Mutations in a minibinder against a KTSC domain containing protein

The binder covered a surface of the KTSC domain containing protein made up of a helix with charged side chains, neighbouring strands rich in aromatic and acidic residues, and a small histidine, phenylalanine and proline patch. All structures and binding outcomes described here were computed, and none was measured.

Target sequence: MTIKVNYANGDNTTTRFNGTVQEATAYYVGKVFNIGIVSDNLQKCNSIEVVEGESEQTTHFKAREQEIKNSYLVKPQDEQYVIMQKDFYFSEVLNDYQEYWTLYRPYKTLKGAISALKKIVDQHFPEKYFTPDNSIDDFIKSMVQ

Starting binder, 70 residues: MEIRPLPGGRYEVRVRADSVSPAVIRAILRAARRLAREELGNLGEPRRLRVRIRQPDGFSLIVPATIEVN

Modelled complex:
Amino acid sequence: MTIKVNYANGDNTTTRFNGTVQEATAYYVGKVFNIGIVSDNLQKCNSIEVVEGESEQTTHFKAREQEIKNSYLVKPQDEQYVIMQKDFYFSEVLNDYQEYWTLYRPYKTLKGAISALKKIVDQHFPEKYFTPDNSIDDFIKSMVQ
Amino acid sequence: MEIRPLPGGRYEVRVRADSVSPAVIRAILRAARRLAREELGNLGEPRRLRVRIRQPDGFSLIVPATIEVN
């Protein structure tokens, strides 16, 4: 991807970065770089911006999102709310793994089940992956029956 | 790909993969089954596997499975 690196003095540079937005952020933001051409000019990077190209990491996250959405659900059962988990068994008849749903954990309330589901989802992603514009509440809507 | 015991007679299989598509996950499960049968032999009853697929960002997808090693 191509990123714009912004420095404390208002200057910027544009560079290619072979990695994720998160890796680029960890490398640049808060770090001091010599951006001088003729003489030293030490400046702290304040931020980065993606200028061109979607990162391969975004594609990895979307695939992981889809698999997690297909791996857990909440449904009402016996006056409770249960989290079900996708599980696998090897079928000798079909000579391959088959999917099936198993009970993960029952909860007395929907709110309790949803809270637990959010924790399961969060453990698969970096801190602050979900934002107000891409909220975990919206993410789990398809997982609640 | 590595296999180790967990509490309660379960096993964990650790593997690295860039993708977690359904096809890749099934391929990993087939390989984990072969490894478990080779390493553990005939246990006389089904065993629980916990397959941990580590991706390049350091996060893992956990895939539960049952294996029969009879």

Initially, the binder's first helix lay against target Glu67, Phe88, Phe90 and Tyr97, with arginines reaching target Glu92, Asp96 and Glu99. Its fourth strand paired with the target backbone at Phe88. Each design was made from, and compared with, the best so far, termed the reference.

Design 1. The binder was changed by Q55I and V63L, and predicted binding was severely impaired. Binder Gln55, in the third strand, had hydrogen-bonded to target Arg64, while Val63, in the fourth, had rested on target Phe88. Isoleucine cannot make that bond and leucine needs more room, but no reliable complex emerged to distinguish these effects.

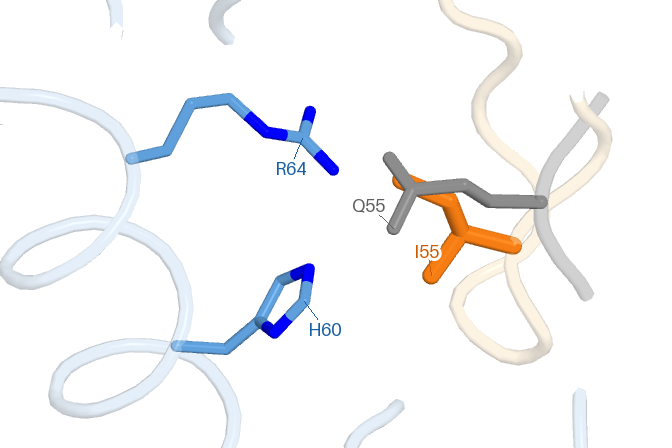
Q55I near target His60 and Arg64, with the old side chain gray, the new one orange and target residues blue. The close-ups each come from a single predicted structure, whose polar contacts are dashed; the description keeps to bonds found in a majority of the models.

Design 2. Q55E marked a large predicted regression from the reference. Glutamate might have been expected to pair with target Arg64 in place of the glutamine, yet the binder could not be placed with confidence. The contacts left this unexplained.

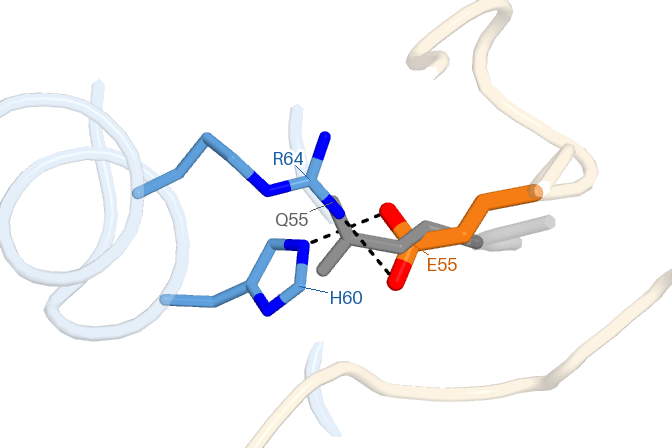
Q55E near target His60 and Arg64.

Design 3. With R33I and I62V, the binder was expected to bind much less strongly. Binder Arg33, in the first helix, had lain against target Phe90 and Tyr97 and formed a salt bridge with Glu92; fourth-strand Ile62 had only grazed target His124. The variant's placement was uncertain, and neither mutation could be singled out.

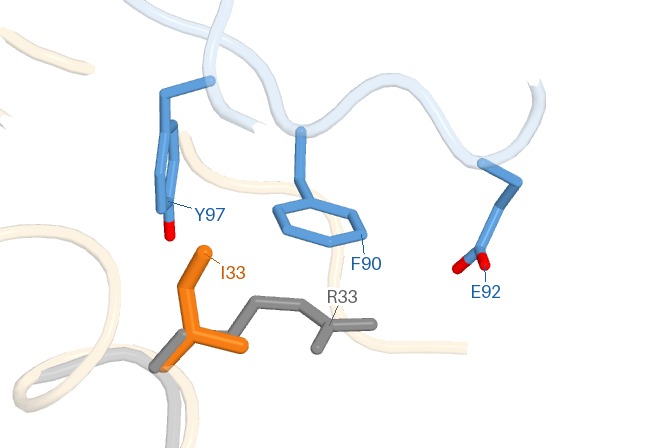
R33I, laid onto the earlier pose, with target Phe90, Glu92 and Tyr97.

Design 4. R26N and A65G together brought a severe impairment in modelled binding. Binder Arg26, in the first helix, had bonded to target Glu99 and the Tyr97 backbone, whereas Ala65 had made only marginal contact. No dependable pose was found. The short, neutral asparagine may have forfeited those bonds, or glycine may have loosened the fourth strand.

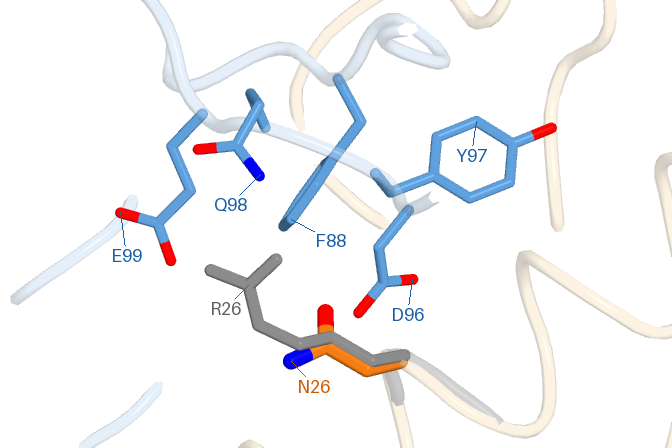
R26N, laid onto the earlier pose, with target Asp96, Tyr97 and Glu99.

Design 5. For P56R, the prediction was a steep decline from the reference. The binder's loop proline had no steady contact, and the arginine reached target Glu56. However, the binder shifted, its Arg48 lost the salt bridge to target Asp87, and its Val20 and Ile25 changed partners. The new ion pair apparently did not repay this rearrangement.

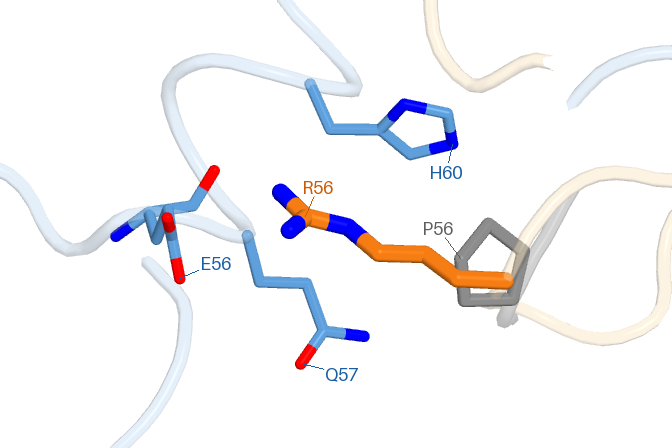
P56R with target Glu56, Gln57 and His60.

Design 6. Carrying P22R and L49F, the binder was predicted to bind more strongly, and it became the reference. Binder Pro22, in the first helix, had only brushed target Glu67. Arg22 formed salt bridges with both Glu67 and Glu99, despite the like charge of target Lys86 nearby, and binder Arg26 gained a bridge to target Asp96. Third-strand position 49 made no steady contact before or after. Charge pairing was the likelier explanation, although the mutations were not tested separately.

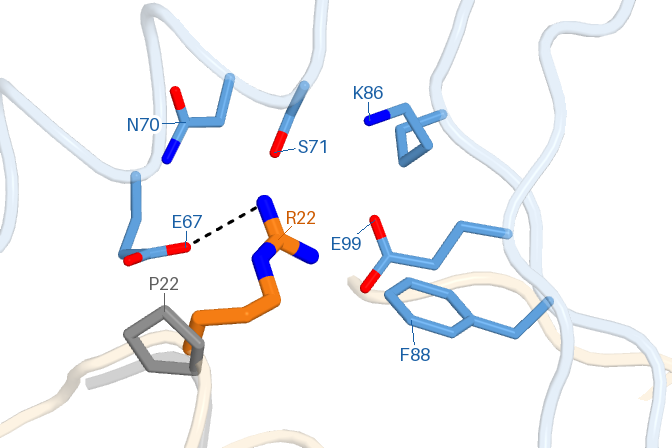
P22R with target Glu67, Lys86 and Glu99.

Design 7. The binder was changed by Q55I alone, and a major impairment was computed. The isoleucine lay against target His60, but the hydrogen bond to Arg64 was gone. Nonpolar contact seemed a poor substitute for that bond.

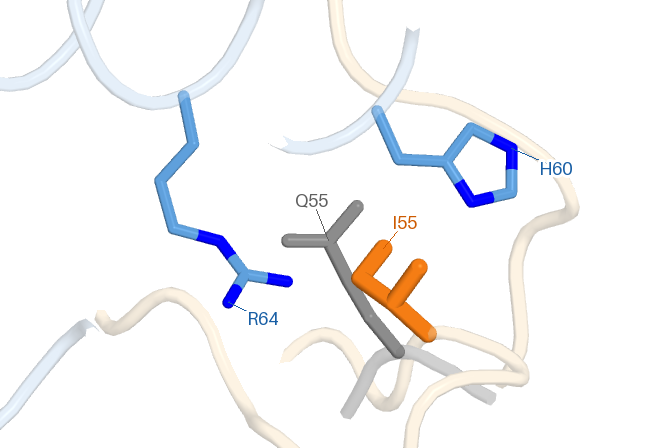
Q55I beside target His60 and Arg64.

Design 8. T66I fell far behind the reference in predicted binding. Binder Thr66, in the fourth strand, had formed backbone hydrogen bonds with target Phe88 and Phe90. Isoleucine kept the Phe88 bond and the packing on target Tyr89 but lost the Phe90 bond, suggesting that the larger, nonpolar side chain disturbed strand pairing.

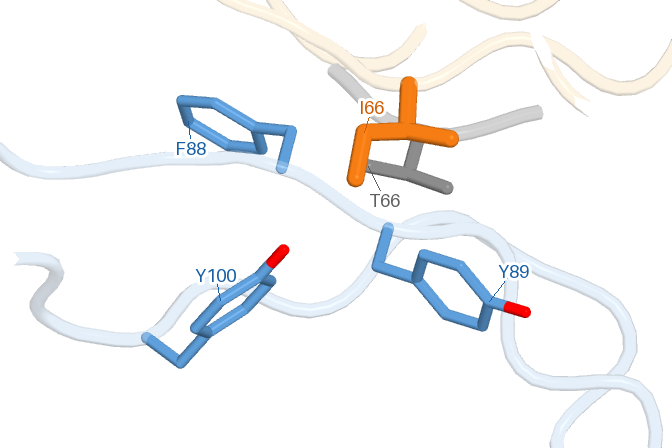
T66I with target Phe88, Tyr89 and Tyr100.

Design 9. After I25F, much weaker binding was expected. This first-helix position touched target Glu67 with either side chain, but binder Thr66 lost its backbone bond to target Phe90. The bulkier ring may have altered how the binder sat, although the local contacts did not show how.

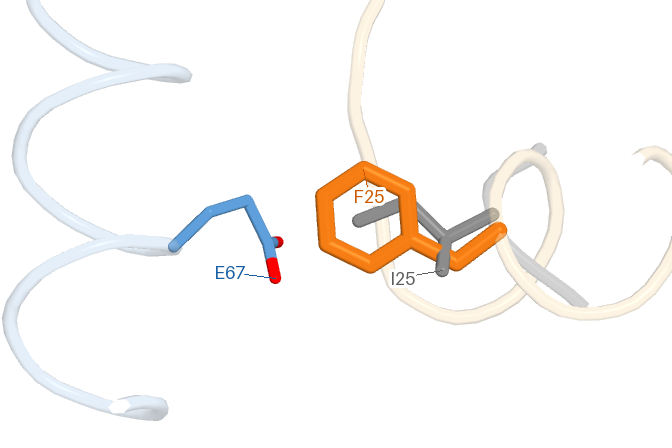
I25F beside target Glu67, with the old binder laid onto the new pose.

Design 10. R22W and Q55Y were introduced together, and modelled binding suffered greatly. Binder Trp22 lay against target Asn70, Lys86 and Phe88, giving up the salt bridges to Glu67 and Glu99. Binder Tyr55 packed against target Arg64 and hydrogen-bonded to Glu67 instead. The backbone bond to target Phe90 also disappeared. Aromatic bulk appeared not to replace the original polar pairings, though each mutation's share was unknown.

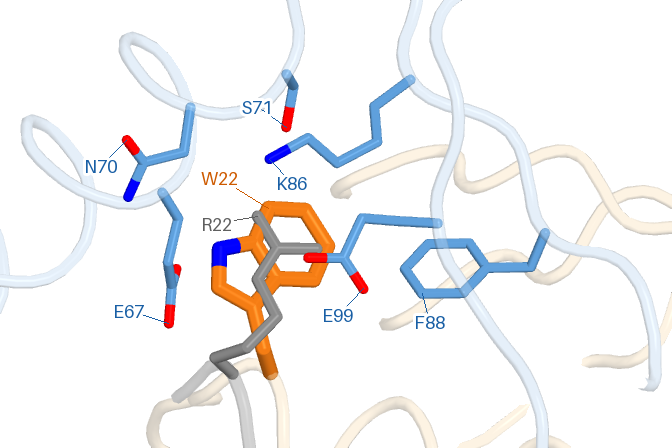
R22W with target Glu67, Asn70, Lys86, Phe88 and Glu99.

Design 11. I62P produced a large computed regression. Binder Ile62 had scarcely reached target Gln85, and the proline settled against His124. Elsewhere, binder Arg26 lost its hold on target Asp96, and both it and Leu29 lost contacts with target Tyr97. Proline lacks a backbone NH and may have distorted the fourth strand.

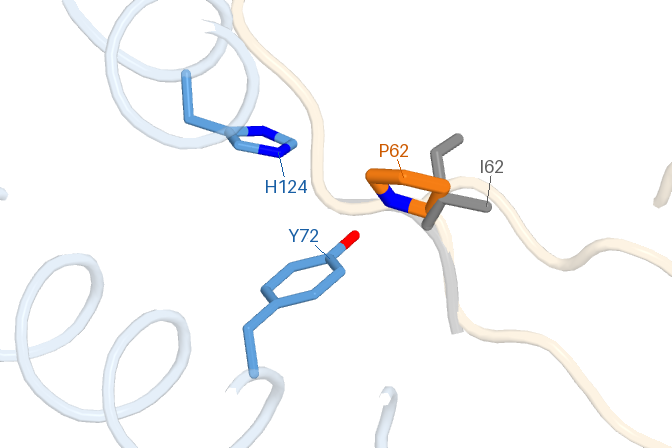
I62P with target Tyr72 and His124.

Design 12. With R33H, the binder was predicted to bind more strongly, and this design became the reference. Histidine gave up the arginine's salt bridge with target Glu92 but packed against both Phe90 and Tyr97, where the arginine had retained only Phe90. Binder Pro46 also met target Tyr89, and binder Glu68 bonded to the Glu92 backbone. A compact ring plausibly suited this aromatic patch and let neighbouring segments settle.

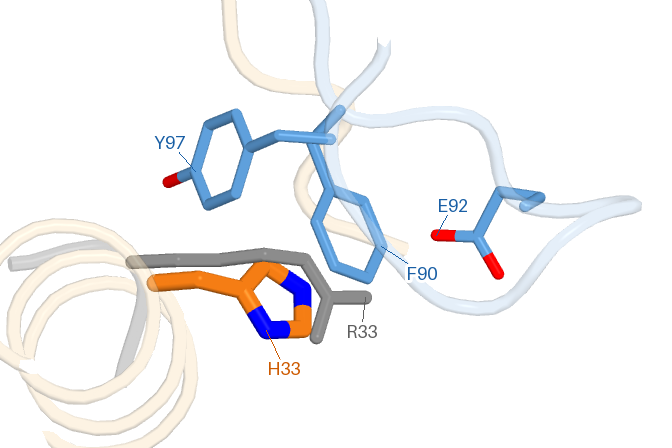
R33H with target Phe90, Glu92 and Tyr97.

Design 13. The binder was changed by R26D and R30N, with a severe predicted loss of binding. Both first-helix arginines had paired with target Asp96, and Arg26 also with Glu99. No credible complex was obtained. Removing both positive charges and placing an aspartate near these carboxylates probably turned attraction into repulsion.

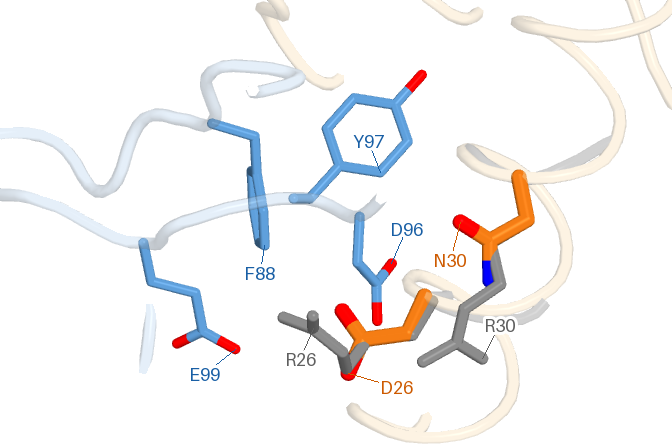
R26D and R30N, laid onto the earlier pose, with target Asp96, Tyr97 and Glu99.

Design 14. V20T was computed to be far inferior to the reference. Binder Val20, in a loop, had rested on target Arg64, whereas threonine only skimmed Ala63 and Glu67. The binder shifted, losing contacts including the bridge from its Arg26 to target Asp96. Since these side chains are similar in size, nonpolar character appeared to matter here.

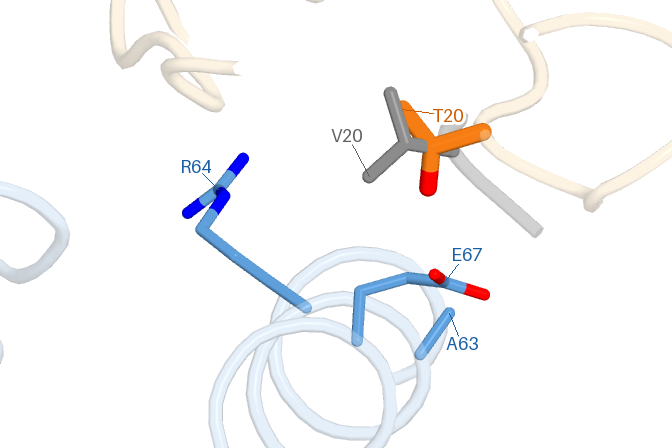
V20T with target Ala63, Arg64 and Glu67.

Design 15. Bearing P7E and P56R, the binder was expected to bind far less strongly. Position 7, in the first strand, made no steady target contact in either form. Binder Arg56 again reached target Glu56, but first-helix contacts with target Asp96 and Tyr97 were lost. This echoed design 5, although a contribution from P7E could not be excluded.

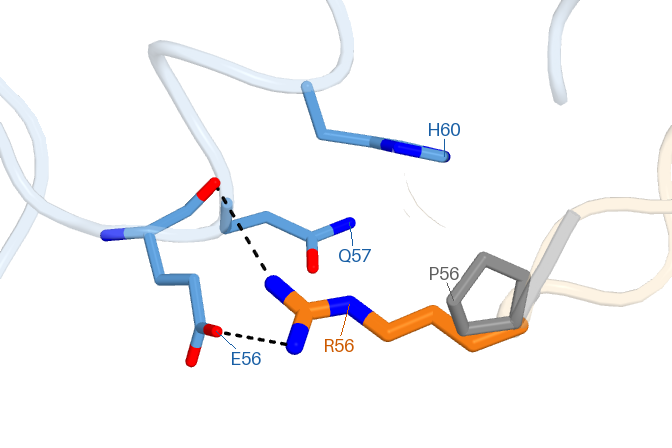
P56R near target Glu56, Gln57 and His60.

Design 16. P7E combined with Q55I heavily impaired predicted binding. Binder Gln55 had been touching target His60 as well as bonding to Arg64, and the variant had no trustworthy pose. Design 7 suggested that Q55I could suffice for the loss, leaving the role of P7E unresolved.

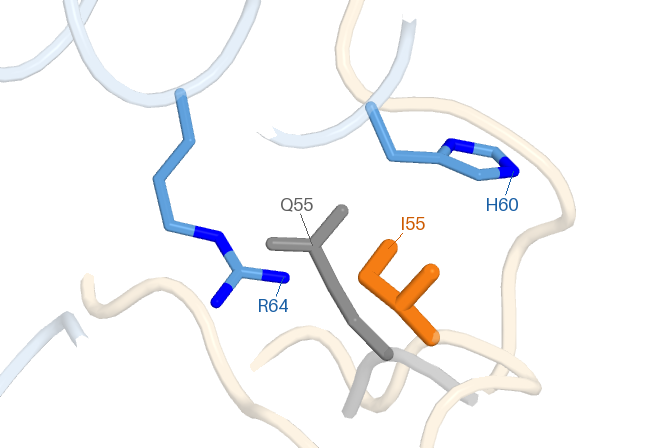
Q55I with target His60 and Arg64.

Design 17. Q55I alone, on the current reference, was again a large predicted step backward. Isoleucine packed against target Arg64 without hydrogen bonding, binder Leu29 and Arg30 lost contacts with target Tyr97, and binder Phe59 left target Gln123. Together with the glutamate and tyrosine variants, this pointed to a preference for glutamine's neutral amide.

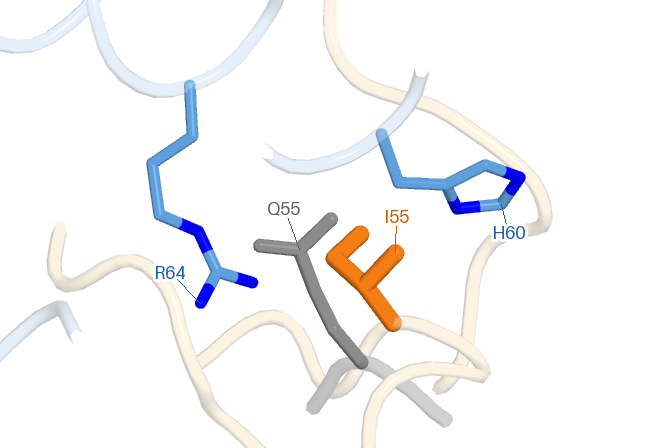
Q55I alongside target His60 and Arg64.

Design 12 was the best overall, carrying P22R, R33H and L49F. Its modelled interface was confident, and its predicted binding was far better than that of the starting binder.

Final binder: MEIRPLPGGRYEVRVRADSVSRAVIRAILRAAHRLAREELGNLGEPRRFRVRIRQPDGFSLIVPATIEVN

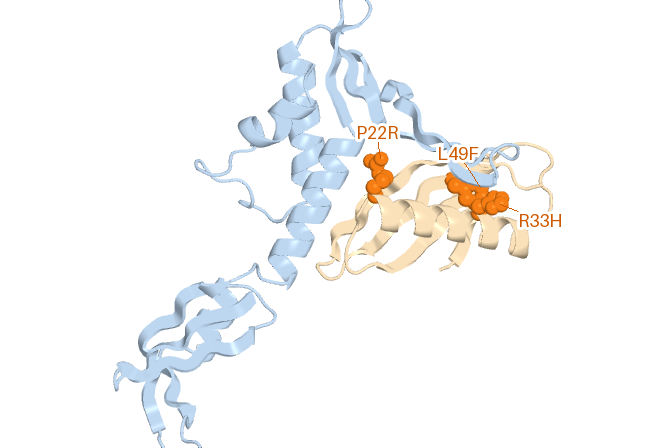
The final complex, with the target pale blue, the binder pale orange and side chains that differ from the start as orange spheres.

The predictions favored arginines at binder positions 22, 26 and 30, facing target Glu67, Asp96 and Glu99, and histidine at 33 against target Phe90 and Tyr97. They favored Val20 and Gln55 beside target Arg64, Ile25 on Glu67, and Thr66 in a strand paired with the target backbone at Phe88 and Phe90. Binder Leu29 and Val63 on target Phe88, Phe59 on the His124 patch, and the salt bridges from binder Arg48 and Asp57 also carried the modelled interface, but were not tested individually. The predictions argued against stripping positive charge from positions 22, 26 and 30, adding bulk at 25 or 66, making 20 polar, replacing Gln55, or placing proline at 62 or arginine at 56. A new local contact was generally not favored when it cost existing strand pairing or helix contacts.